# Notebook: a minibinder against glucosamine-6-phosphate deaminase

The most distinctive feature of this site is a lysine on an exposed target helix, with a glutamate one turn before it. Together they place a positive and a negative charge beside an otherwise greasy surface. The target is a bacterial glucosamine-6-phosphate deaminase, and the binder is a 68-residue minibinder. Every structure and every binding outcome here is a computed estimate from predicted interfaces; nothing has been measured.

Target sequence: MRIIVVDNYEEMSKKAAAMVASQVILKPDSVLGLATGDTPIGMYKEIINIYKNQKMDFSKARTFNLDEYYGLNRENPQSYYYYMMNNLFNHVNIDKNNINIPNGMADNIEIECKEYERKIDKAGGIDLQILGIGVNGHIGFNEPNISFESETHLVNLNEKTIESNSRFFSSKEEVPTKAISVGIKSIIHSKKIILLACGSAKSDAVSKTINGKINPNIPASILQLHRDVVVIIDKEAASKLNLK

Starting binder sequence: METNEEIKKKVDKLKTNEDKLKYIFKKYGLNNDEKIEFYGDEEKREKLLKILEEYFLIESLDKKIIIK

Here is the predicted structure of the unmutated complex.
Amino acid sequence: MRIIVVDNYEEMSKKAAAMVASQVILKPDSVLGLATGDTPIGMYKEIINIYKNQKMDFSKARTFNLDEYYGLNRENPQSYYYYMMNNLFNHVNIDKNNINIPNGMADNIEIECKEYERKIDKAGGIDLQILGIGVNGHIGFNEPNISFESETHLVNLNEKTIESNSRFFSSKEEVPTKAISVGIKSIIHSKKIILLACGSAKSDAVSKTINGKINPNIPASILQLHRDVVVIIDKEAASKLNLK
Amino acid sequence: METNEEIKKKVDKLKTNEDKLKYIFKKYGLNNDEKIEFYGDEEKREKLLKILEEYFLIESLDKKIIIK
Repeated sequence: MRIIVVDNYEEMSKKAAAMVASQVILKPDSVLGLATGDTPIGMYKEIINIYKNQKMDFSKARTFNLDEYYGLNRENPQSYYYYMMNNLFNHVNIDKNNINIPNGMADNIEIECKEYERKIDKAGGIDLQILGIGVNGHIGFNEPNISFESETHLVNLNEKTIESNSRFFSSKEEVPTKAISVGIKSIIHSKKIILLACGSAKSDAVSKTINGKINPNIPASILQLHRDVVVIIDKEAASKLNLK
Repeated sequence: METNEEIKKKVDKLKTNEDKLKYIFKKYGLNNDEKIEFYGDEEKREKLLKILEEYFLIESLDKKIIIK
């Protein structure tokens, strides 16, 4: 595990974007595991800048997102499909047939989950996985006490997540209560992992992930066993690390 | 512990873009396998190096690289 401490969010975003760009230049048909949320937005903006300024080619790259809300269609602004199209995929020359996001509207969730894992395996597995981290140490929607043997699965959202999301919906009935998430087993099978965290709210989770015991109560703690993890964190997120 | 400025000075002393890229990749753990060849044309090496110099080797007050 390598830990890169940066001054701020912009530097984290630039370094992460440079790593993604390097991966695609070295292997044009790279399989990328992608995350949503607030943390990677700056990285996606910088990837687009590199794409435009350096004439990158994403036409052979494949992508697999970690998760999607159950019960949201693609056109919903709160879907992760919509997020990814707006923040990255519409701005680079990726082939739409190579974009993979869990289908939140699937009629049979068990089949959807198995099919998602089969597609990852058929692509040769994830070459580079981008991860954020939750304040409780979750990655994707793999919450505390998740099985480390989990693959892509349906998960119930916790009350804090539902409450936080409720401000984006017109009614309580529209708020997602479930998501489809790539599991811990599938994440740790990635060849290379980049973990991103920024701000003091992440400092406890980062400390437990890096210096704590490996246990299911801190899902990200399993990354200590992975052979190739780069952690890019600002000074605030690193504030509880002993980096002597 | 080296600053990005010190690292860039070391990179600038290397003779070839291939050697520069090998140094940066090893230093920052951008590849875990030292057997990865920077093969292809010099244009690809120049592009990679330009991206890394512009985006990765940016100035910072307290840059730390820790191997655990």

The lysine is target Lys15 and the glutamate is target Glu11. The same helix offers Ala18, Met19, Ser22, Ile25 and Leu26, a second helix adds Glu46 and Ile50, and the strand from Met1 to Val6 lies alongside. In the starting design, binder helix 3 covers the greasy patch through Leu48, Ile51, Tyr55 and Phe56. The loop after it reaches Glu11 and Asp7, and a short binder strand follows near the target strand. The starting design is the first baseline.

## Ser60His/Lys64Met

Ser60, in the binder loop after helix 3, hydrogen-bonds to target Glu11. Lys64, on the binder strand, only grazes target Ile3. Here's what Ser60His/Lys64Met does to this binder: it lowers predicted affinity, and the baseline stays. The model gives no reliable placement for the new side chains, so contacts cannot explain the loss. The bulk of histidine where a small serine sat is one possible cause.

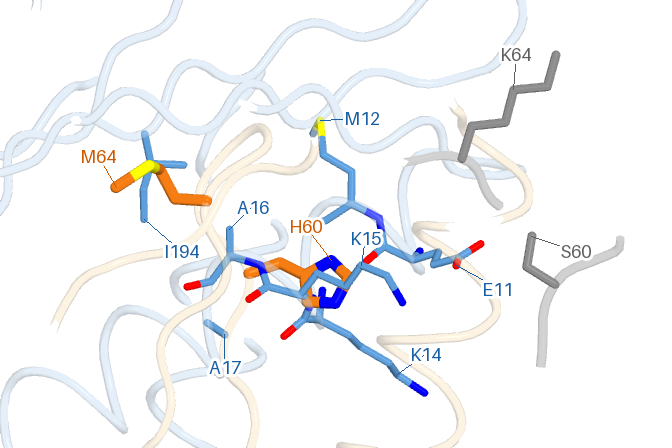
Ser60His and Lys64Met (new side chains orange, old ones gray) laid onto the earlier design's pose, near target Glu11 and Lys15 (blue). Dashes in these pictures mark polar contacts in a single prediction; some don't hold up in repeat predictions, and the text doesn't count them.

## Phe25Leu/Lys47Asn

Phe25, on binder helix 2, packs against target Leu26. Lys47, on helix 3, packs on Ile25 and Gln54, and its side chain hydrogen-bonds to the backbone of Gln54. In variant Phe25Leu/Lys47Asn, predicted affinity is decreased relative to the baseline, which is kept. Neither new residue has a trustworthy modelled position. Both replacements are shorter, so reduced reach is a plausible reason, but the two effects cannot be separated.

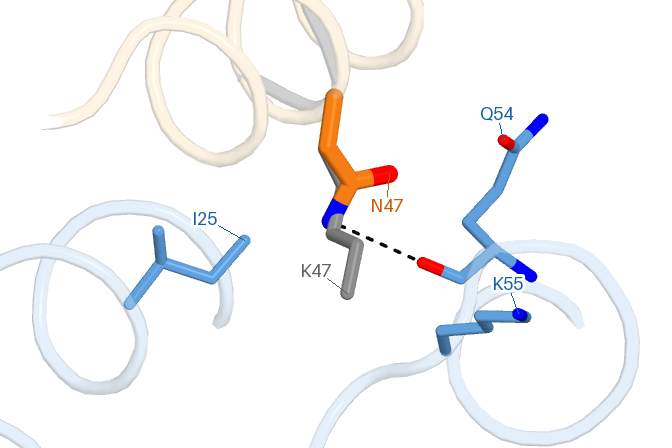
Lys47Asn beside target Ile25, Gln54 and Lys55.

## Lys50Glu/Lys63Glu

Lys50, on helix 3, packs on target Gln54. Lys63, at the start of the binder strand, makes slight contact with Val5. Lys50Glu/Lys63Glu is worth a look, because it improves predicted binding to the target, and both substitutions enter the baseline. Glu63 now packs on Ile4 and forms a salt bridge with Lys15, while Glu50 has no lasting target contact. Elsewhere Tyr28 gains packing on Ile4 and Ile51 on Ala21, though Lys47 loses its contacts with Gln54. The likely reason is opposite charge at Lys15, although the pair was changed together.

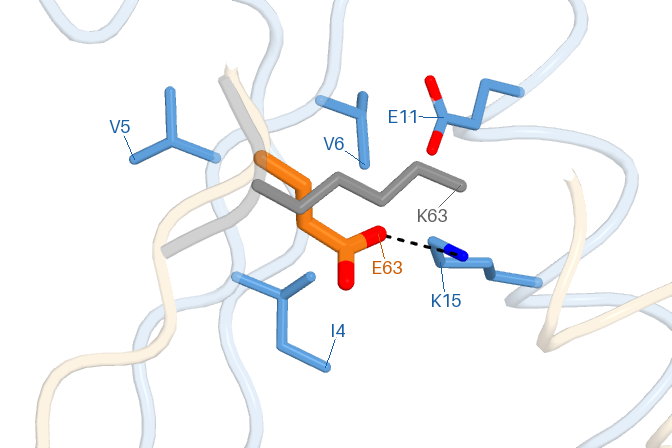
Lys63Glu among target Ile4, Val5, Val6, Glu11 and Lys15.

## Glu63Ile/Lys64Arg

Glu63 holds the salt bridge with target Lys15 and packs on Ile4. Its neighbor Lys64 pairs backbone to backbone with Val5. Per the model, binding after Glu63Ile/Lys64Arg, relative to the baseline, moves downward, and neither substitution is kept. The new side chains are not placed with any certainty. Isoleucine has no charge to offer Lys15, which may account for the drop, but arginine at 64 could contribute.

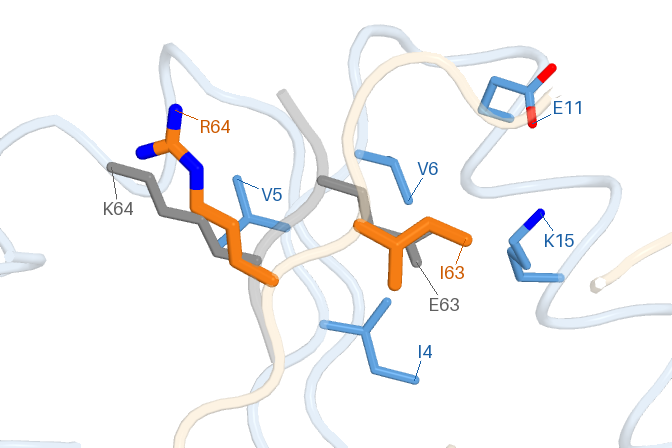
Glu63Ile and Lys64Arg near target Ile4, Val5, Val6, Glu11 and Lys15.

## Leu52Phe/Ile58Thr

Leu52, on helix 3, has only light contact with target Ala18 and Ser22. Ile58, in the following loop, packs on Glu11. Here's what Leu52Phe/Ile58Thr does to this binder: it raises predicted affinity, and the variant becomes the baseline. Phe52 packs on Ser22, and Thr58 stays against Glu11 while adding a hydrogen bond to it. Lys27 loses a backbone hydrogen bond to Arg2. A larger ring at 52 and a polar group facing a carboxylate both make sense, but the gain belongs to the pair.

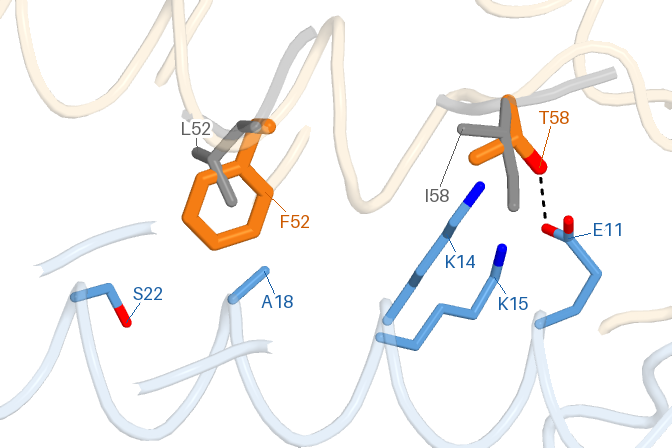
Leu52Phe and Ile58Thr near target Glu11, Lys14, Lys15, Ala18 and Ser22.

## Leu30Ile/Phe52Met

Leu30, in the loop after helix 2, packs on target Met19, and its backbone hydrogen-bonds to Lys192. Phe52 packs on Ser22. In variant Leu30Ile/Phe52Met, predicted affinity is sharply decreased relative to the baseline, which stands. The model cannot settle the new residues, so the contacts offer no explanation. Both replacements are hydrophobic, so lost greasiness alone is an unlikely cause.

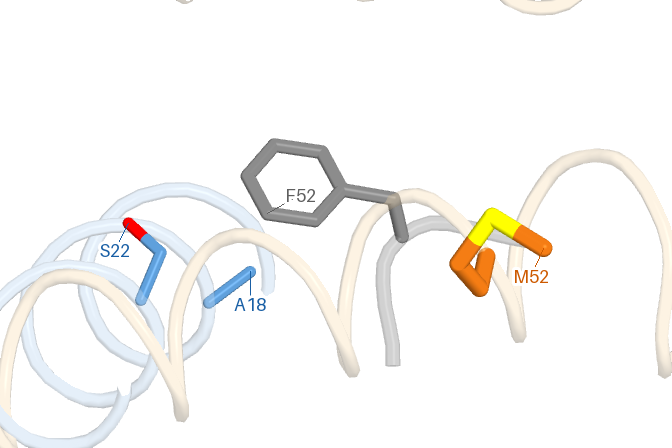
Phe52Met laid onto the earlier design's pose, beside target Ala18 and Ser22.

## Ser60Ala/Glu63Asp

Ser60 now hydrogen-bonds to target Asp7. Glu63 packs on Ile4, Val6 and Lys15 and keeps its salt bridge with Lys15, despite lying near the like-charged Glu11. Ser60Ala/Glu63Asp is worth a look, because it severely impairs predicted binding to the target; the baseline is unchanged. No dependable position emerges for either new side chain. Alanine cannot make serine's side-chain hydrogen bond, and aspartate is shorter than glutamate, so either change could be responsible.

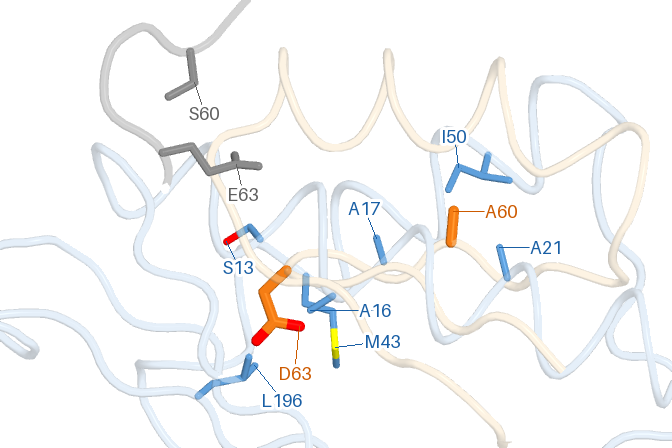
Glu63Asp and Ser60Ala laid onto the earlier design's pose, with target Ala17, Ala21 and Ile50 among the residues drawn.

## Tyr28Thr/Lys44Tyr

Tyr28, on helix 2, packs on target Ile4. Lys44, on helix 3, packs on Ile25. Per the model, binding after Tyr28Thr/Lys44Tyr, relative to the baseline, moves steeply downward, and the variant is set aside. Thr28 merely brushes Arg2, whereas Tyr44 still packs on Ile25. A new salt bridge from Glu54 to Lys55 and packing of Ile65 on Ile4 do not make up the deficit. Losing the large ring at 28 is the likelier cause, though Lys44Tyr is not cleared.

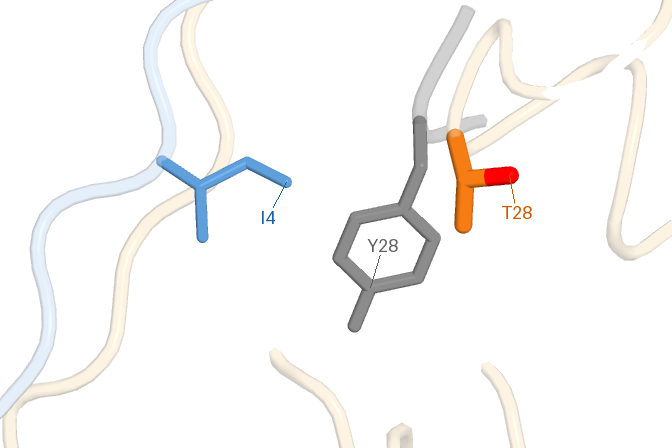
Tyr28Thr beside target Ile4.

## Tyr39Phe/Thr58Gln

Tyr39, in a binder loop, has no stable target contact. Thr58 packs on and hydrogen-bonds to Glu11. Here's what Tyr39Phe/Thr58Gln does to this binder: it keeps predicted affinity about unchanged, so the baseline is retained. Phe39 comes into slight contact with Leu26, while Gln58 has only loose contact with Glu11 and Lys14. The hydrogen bond to Glu11 may therefore matter little, unless Phe39 offsets its loss.

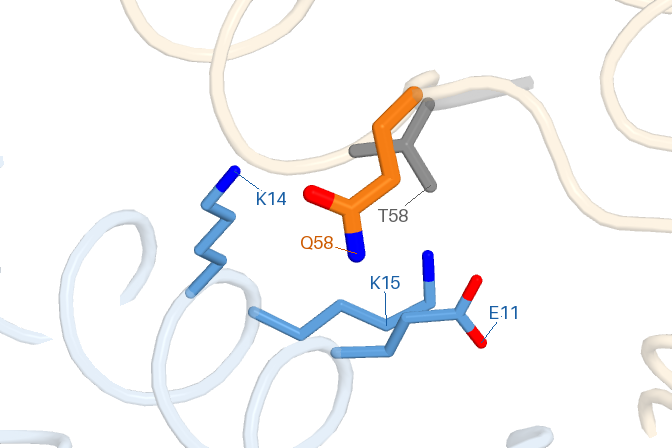
Thr58Gln near target Glu11, Lys14 and Lys15.

## Lys47Gln/Ile51Tyr

Lys47 now has only light contact with target Gln54 and Lys55. Ile51, in the middle of helix 3, packs on Ala18, Ile50 and Lys55. In variant Lys47Gln/Ile51Tyr, predicted affinity is greatly decreased relative to the baseline, which is not replaced. The model is unsure where either new side chain goes. Tyrosine is much larger than isoleucine and may not fit between the two target helices. Since Lys47 had little contact to lose, position 51 is the stronger suspect.

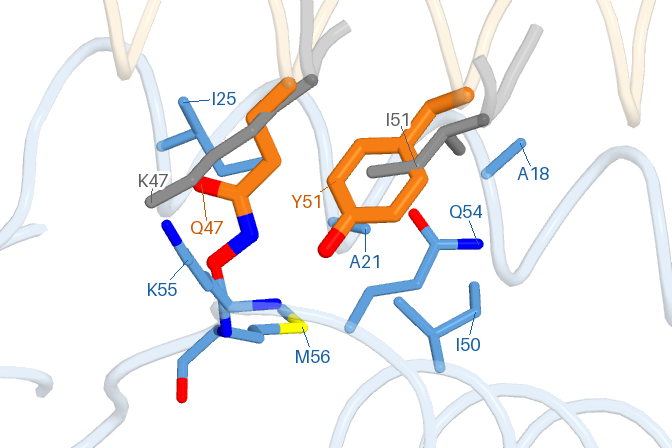
Ile51Tyr and Lys47Gln near target Ala18, Ile25, Ile50, Gln54 and Lys55.

## Leu48Ile/Phe56Met

Leu48 packs on target Ser22, Ile25 and Leu26. Phe56, near the end of helix 3, packs on Ile4, Lys15, Ala18 and Met19, and its backbone hydrogen-bonds to Lys15. Leu48Ile/Phe56Met is worth a look, because it strongly impairs predicted binding to the target, and the baseline holds. Ile48 keeps all three of leucine's contacts. Met56 keeps only Lys15 and Ala18 and loses the backbone hydrogen bond; nearby, Thr58 lets go of Glu11 and Ser60 of Asp7. The contact losses point to the missing ring at 56, without proving it.

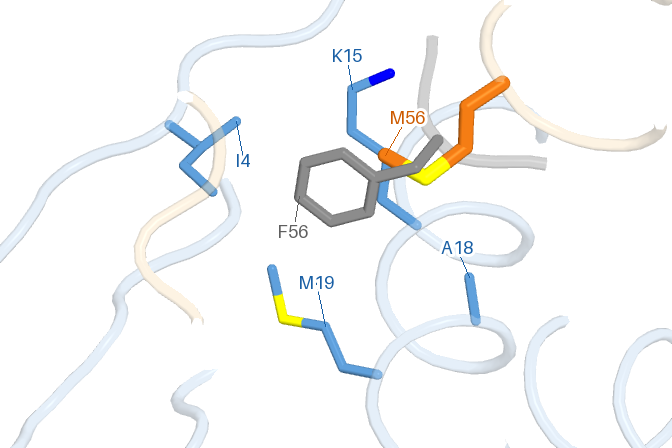
Phe56Met among target Ile4, Lys15, Ala18 and Met19.

## Phe56Leu/Glu63Lys

Phe56 has the contacts just described, and Glu63 still has its salt bridge with target Lys15. Per the model, binding after Phe56Leu/Glu63Lys, relative to the baseline, moves downward, and neither substitution is carried forward. Leu56 keeps the backbone hydrogen bond and packing on Lys15 but loses Ile4, Ala18 and Met19. Lys63 lightly touches Val5, Val6 and Asp7. Tyr28, Lys47 and Ile65 gain some packing elsewhere. A smaller side chain at 56 and a positive charge near Lys15 are both reasonable causes.

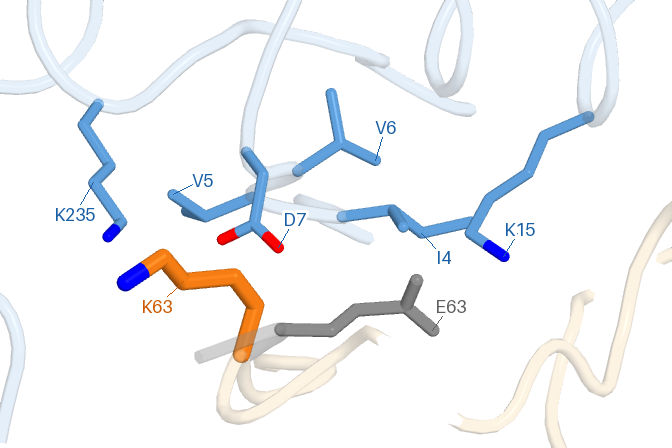
Glu63Lys near target Ile4, Val5, Val6, Asp7, Lys15 and Lys235.

## Phe25Tyr/Lys44Tyr

Phe25 packs on target Leu26, and Lys44 packs on Ile25. Here's what Phe25Tyr/Lys44Tyr does to this binder: it lowers predicted affinity, leaving the baseline in place. Yet Tyr25 keeps Leu26 and adds a hydrogen bond to Ser22, and Tyr44 still packs on Ile25. The listed contacts do not explain this result.

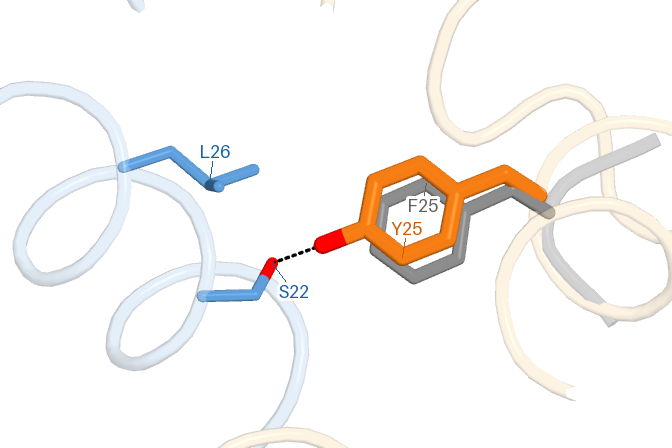
Phe25Tyr beside target Ser22 and Leu26.

## Leu48Val/Ile65Leu

Leu48 packs on target Ser22, Ile25 and Leu26, while Ile65, on the binder strand, only skims Ile3. In variant Leu48Val/Ile65Leu, predicted affinity is increased relative to the baseline, and the variant takes its place. Val48 keeps the same three partners, and Leu65 lightly touches Arg2, Ile3 and Ile4. Asn32 gains a hydrogen bond to Asp228, and Lys27 a backbone hydrogen bond to Arg2, while Thr58 loses its packing on Glu11. A smaller side chain at 48 apparently suffices, but the gain cannot be assigned to one substitution.

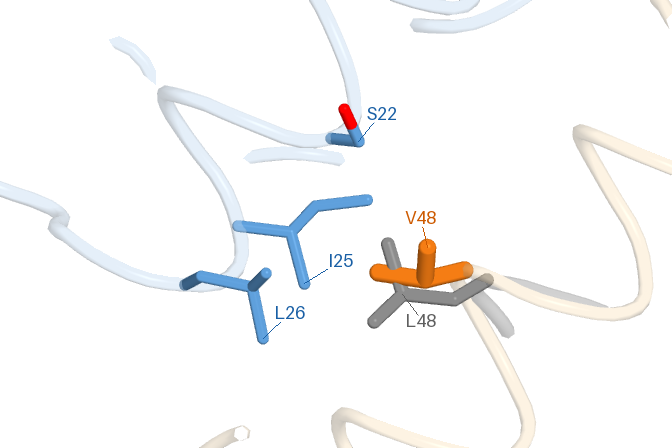
Leu48Val beside target Ser22, Ile25 and Leu26.

## Lys64Val

Lys64, on the binder strand, pairs backbone to backbone with target Val5. Lys64Val is worth a look, because it improves predicted binding to the target, and it joins the baseline. Val64 has slight contact with Ile3, and the pairing with Val5 is no longer seen at this residue. Tyr28 gains packing on Lys15 and Leu30 on Val230, while Phe25 loses Leu26. An uncharged, nonpolar side chain plausibly suits the neighborhood of Ile3 better than lysine. Here the predicted gain does belong to a single substitution.

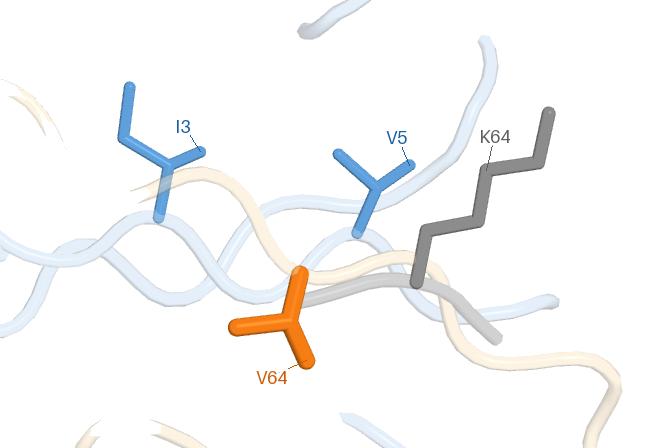
Lys64Val beside target Ile3 and Val5.

## Tyr28Lys/Asp62Ser

Tyr28 packs on target Ile4 and Lys15. Asp62, in the loop just before the binder strand, forms a salt bridge with Lys15. Per the model, binding after Tyr28Lys/Asp62Ser, relative to the baseline, moves downward, and the baseline remains. Lys28 barely meets Ile4, and Ser62 hydrogen-bonds to Asp7. Glu63 takes up a salt bridge with Lys15, but Ser60 loses its contacts with Asp7. Lost aromatic packing and lost charge at 62 could each contribute.

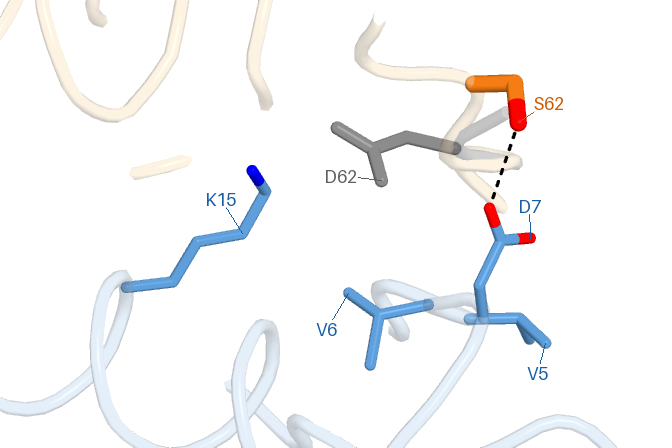
Asp62Ser near target Val5, Val6, Asp7 and Lys15.

## Asp62Ser

The same Asp62, with its salt bridge to target Lys15, is replaced while Tyr28 stays. Here's what Asp62Ser does to this binder: it lowers predicted affinity, and the aspartate is retained. Ser62 makes only slight contact with Val5 and Val6. Ser60 and Leu61 lose their hydrogen bonds to Asp7, and Tyr28 loses Lys15, despite new packing by Ile51 on Ala21 and Phe56 on Ile4. Serine's lack of charge is the simplest explanation, and this variant isolates the position.

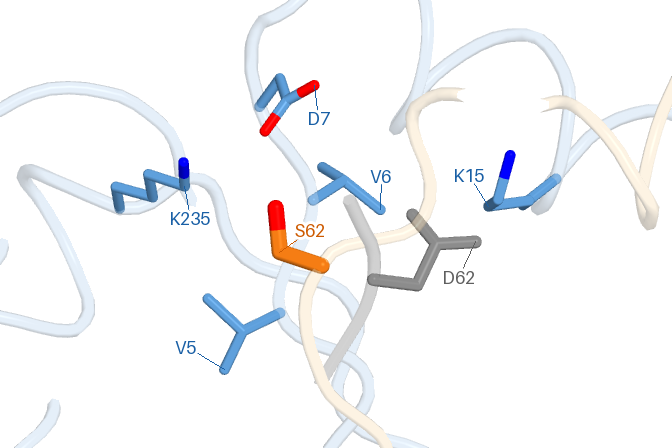
Asp62Ser near target Val5, Val6, Asp7, Lys15 and Lys235.

## The best design

The overall best is the Lys64Val variant, which also carries Lys50Glu, Lys63Glu, Leu52Phe, Ile58Thr, Leu48Val and Ile65Leu. Its predicted binding is far better than that of the starting design, and its interface is modelled with confidence.

Final binder sequence: METNEEIKKKVDKLKTNEDKLKYIFKKYGLNNDEKIEFYGDEEKREKVLEIFEEYFLTESLDEVLIIK

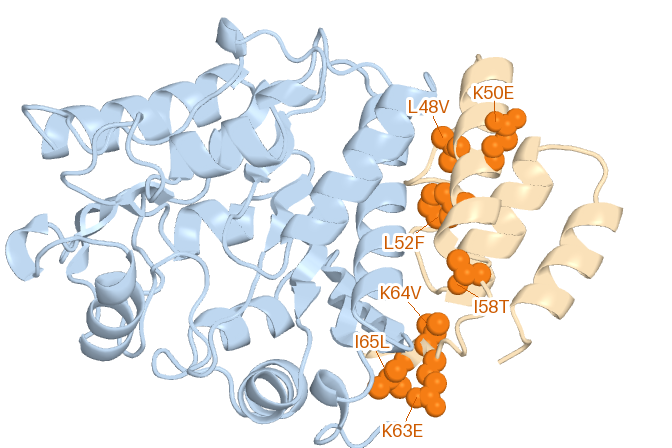
The whole final complex, target pale blue and binder pale orange, with side chains that differ from the start as orange spheres.

## What this target wants from a binder

The predictions favor a greasy helix against target Ala18, Met19, Ser22, Ile25, Leu26 and Ile50. Binder position 56 wants phenylalanine: methionine and leucine both come with losses, though never alone. Position 51 seems to want a compact hydrophobic residue such as isoleucine rather than tyrosine. Valine is enough at 48, and phenylalanine is favored at 52. Tyrosine at 28 looks valuable, since threonine and lysine there both accompany losses.

Around Lys15, the predictions favor negative charge. The clearest case is Asp62, where serine alone costs predicted affinity. Glutamate at 63 is also favored over lysine, isoleucine and aspartate, always with a second change present. In the final model Asp62 holds the salt bridge to Lys15, while Glu63 pairs with Val5 through its backbone.

Along the target strand, valine at 64 is favored over lysine, and leucine at 65 pairs through its backbone with Ile3. A small serine at 60 appears safer than histidine or alanine. Position 58 is more forgiving, with threonine and glutamine looking about equal.

The predictions advise against oversized residues between the target helices, trimming the aromatics at 28 and 56, and removing the acid at 62. They also caution that added contacts are no guarantee: the tyrosines at 25 and 44 kept or gained contacts, and the design still fared worse.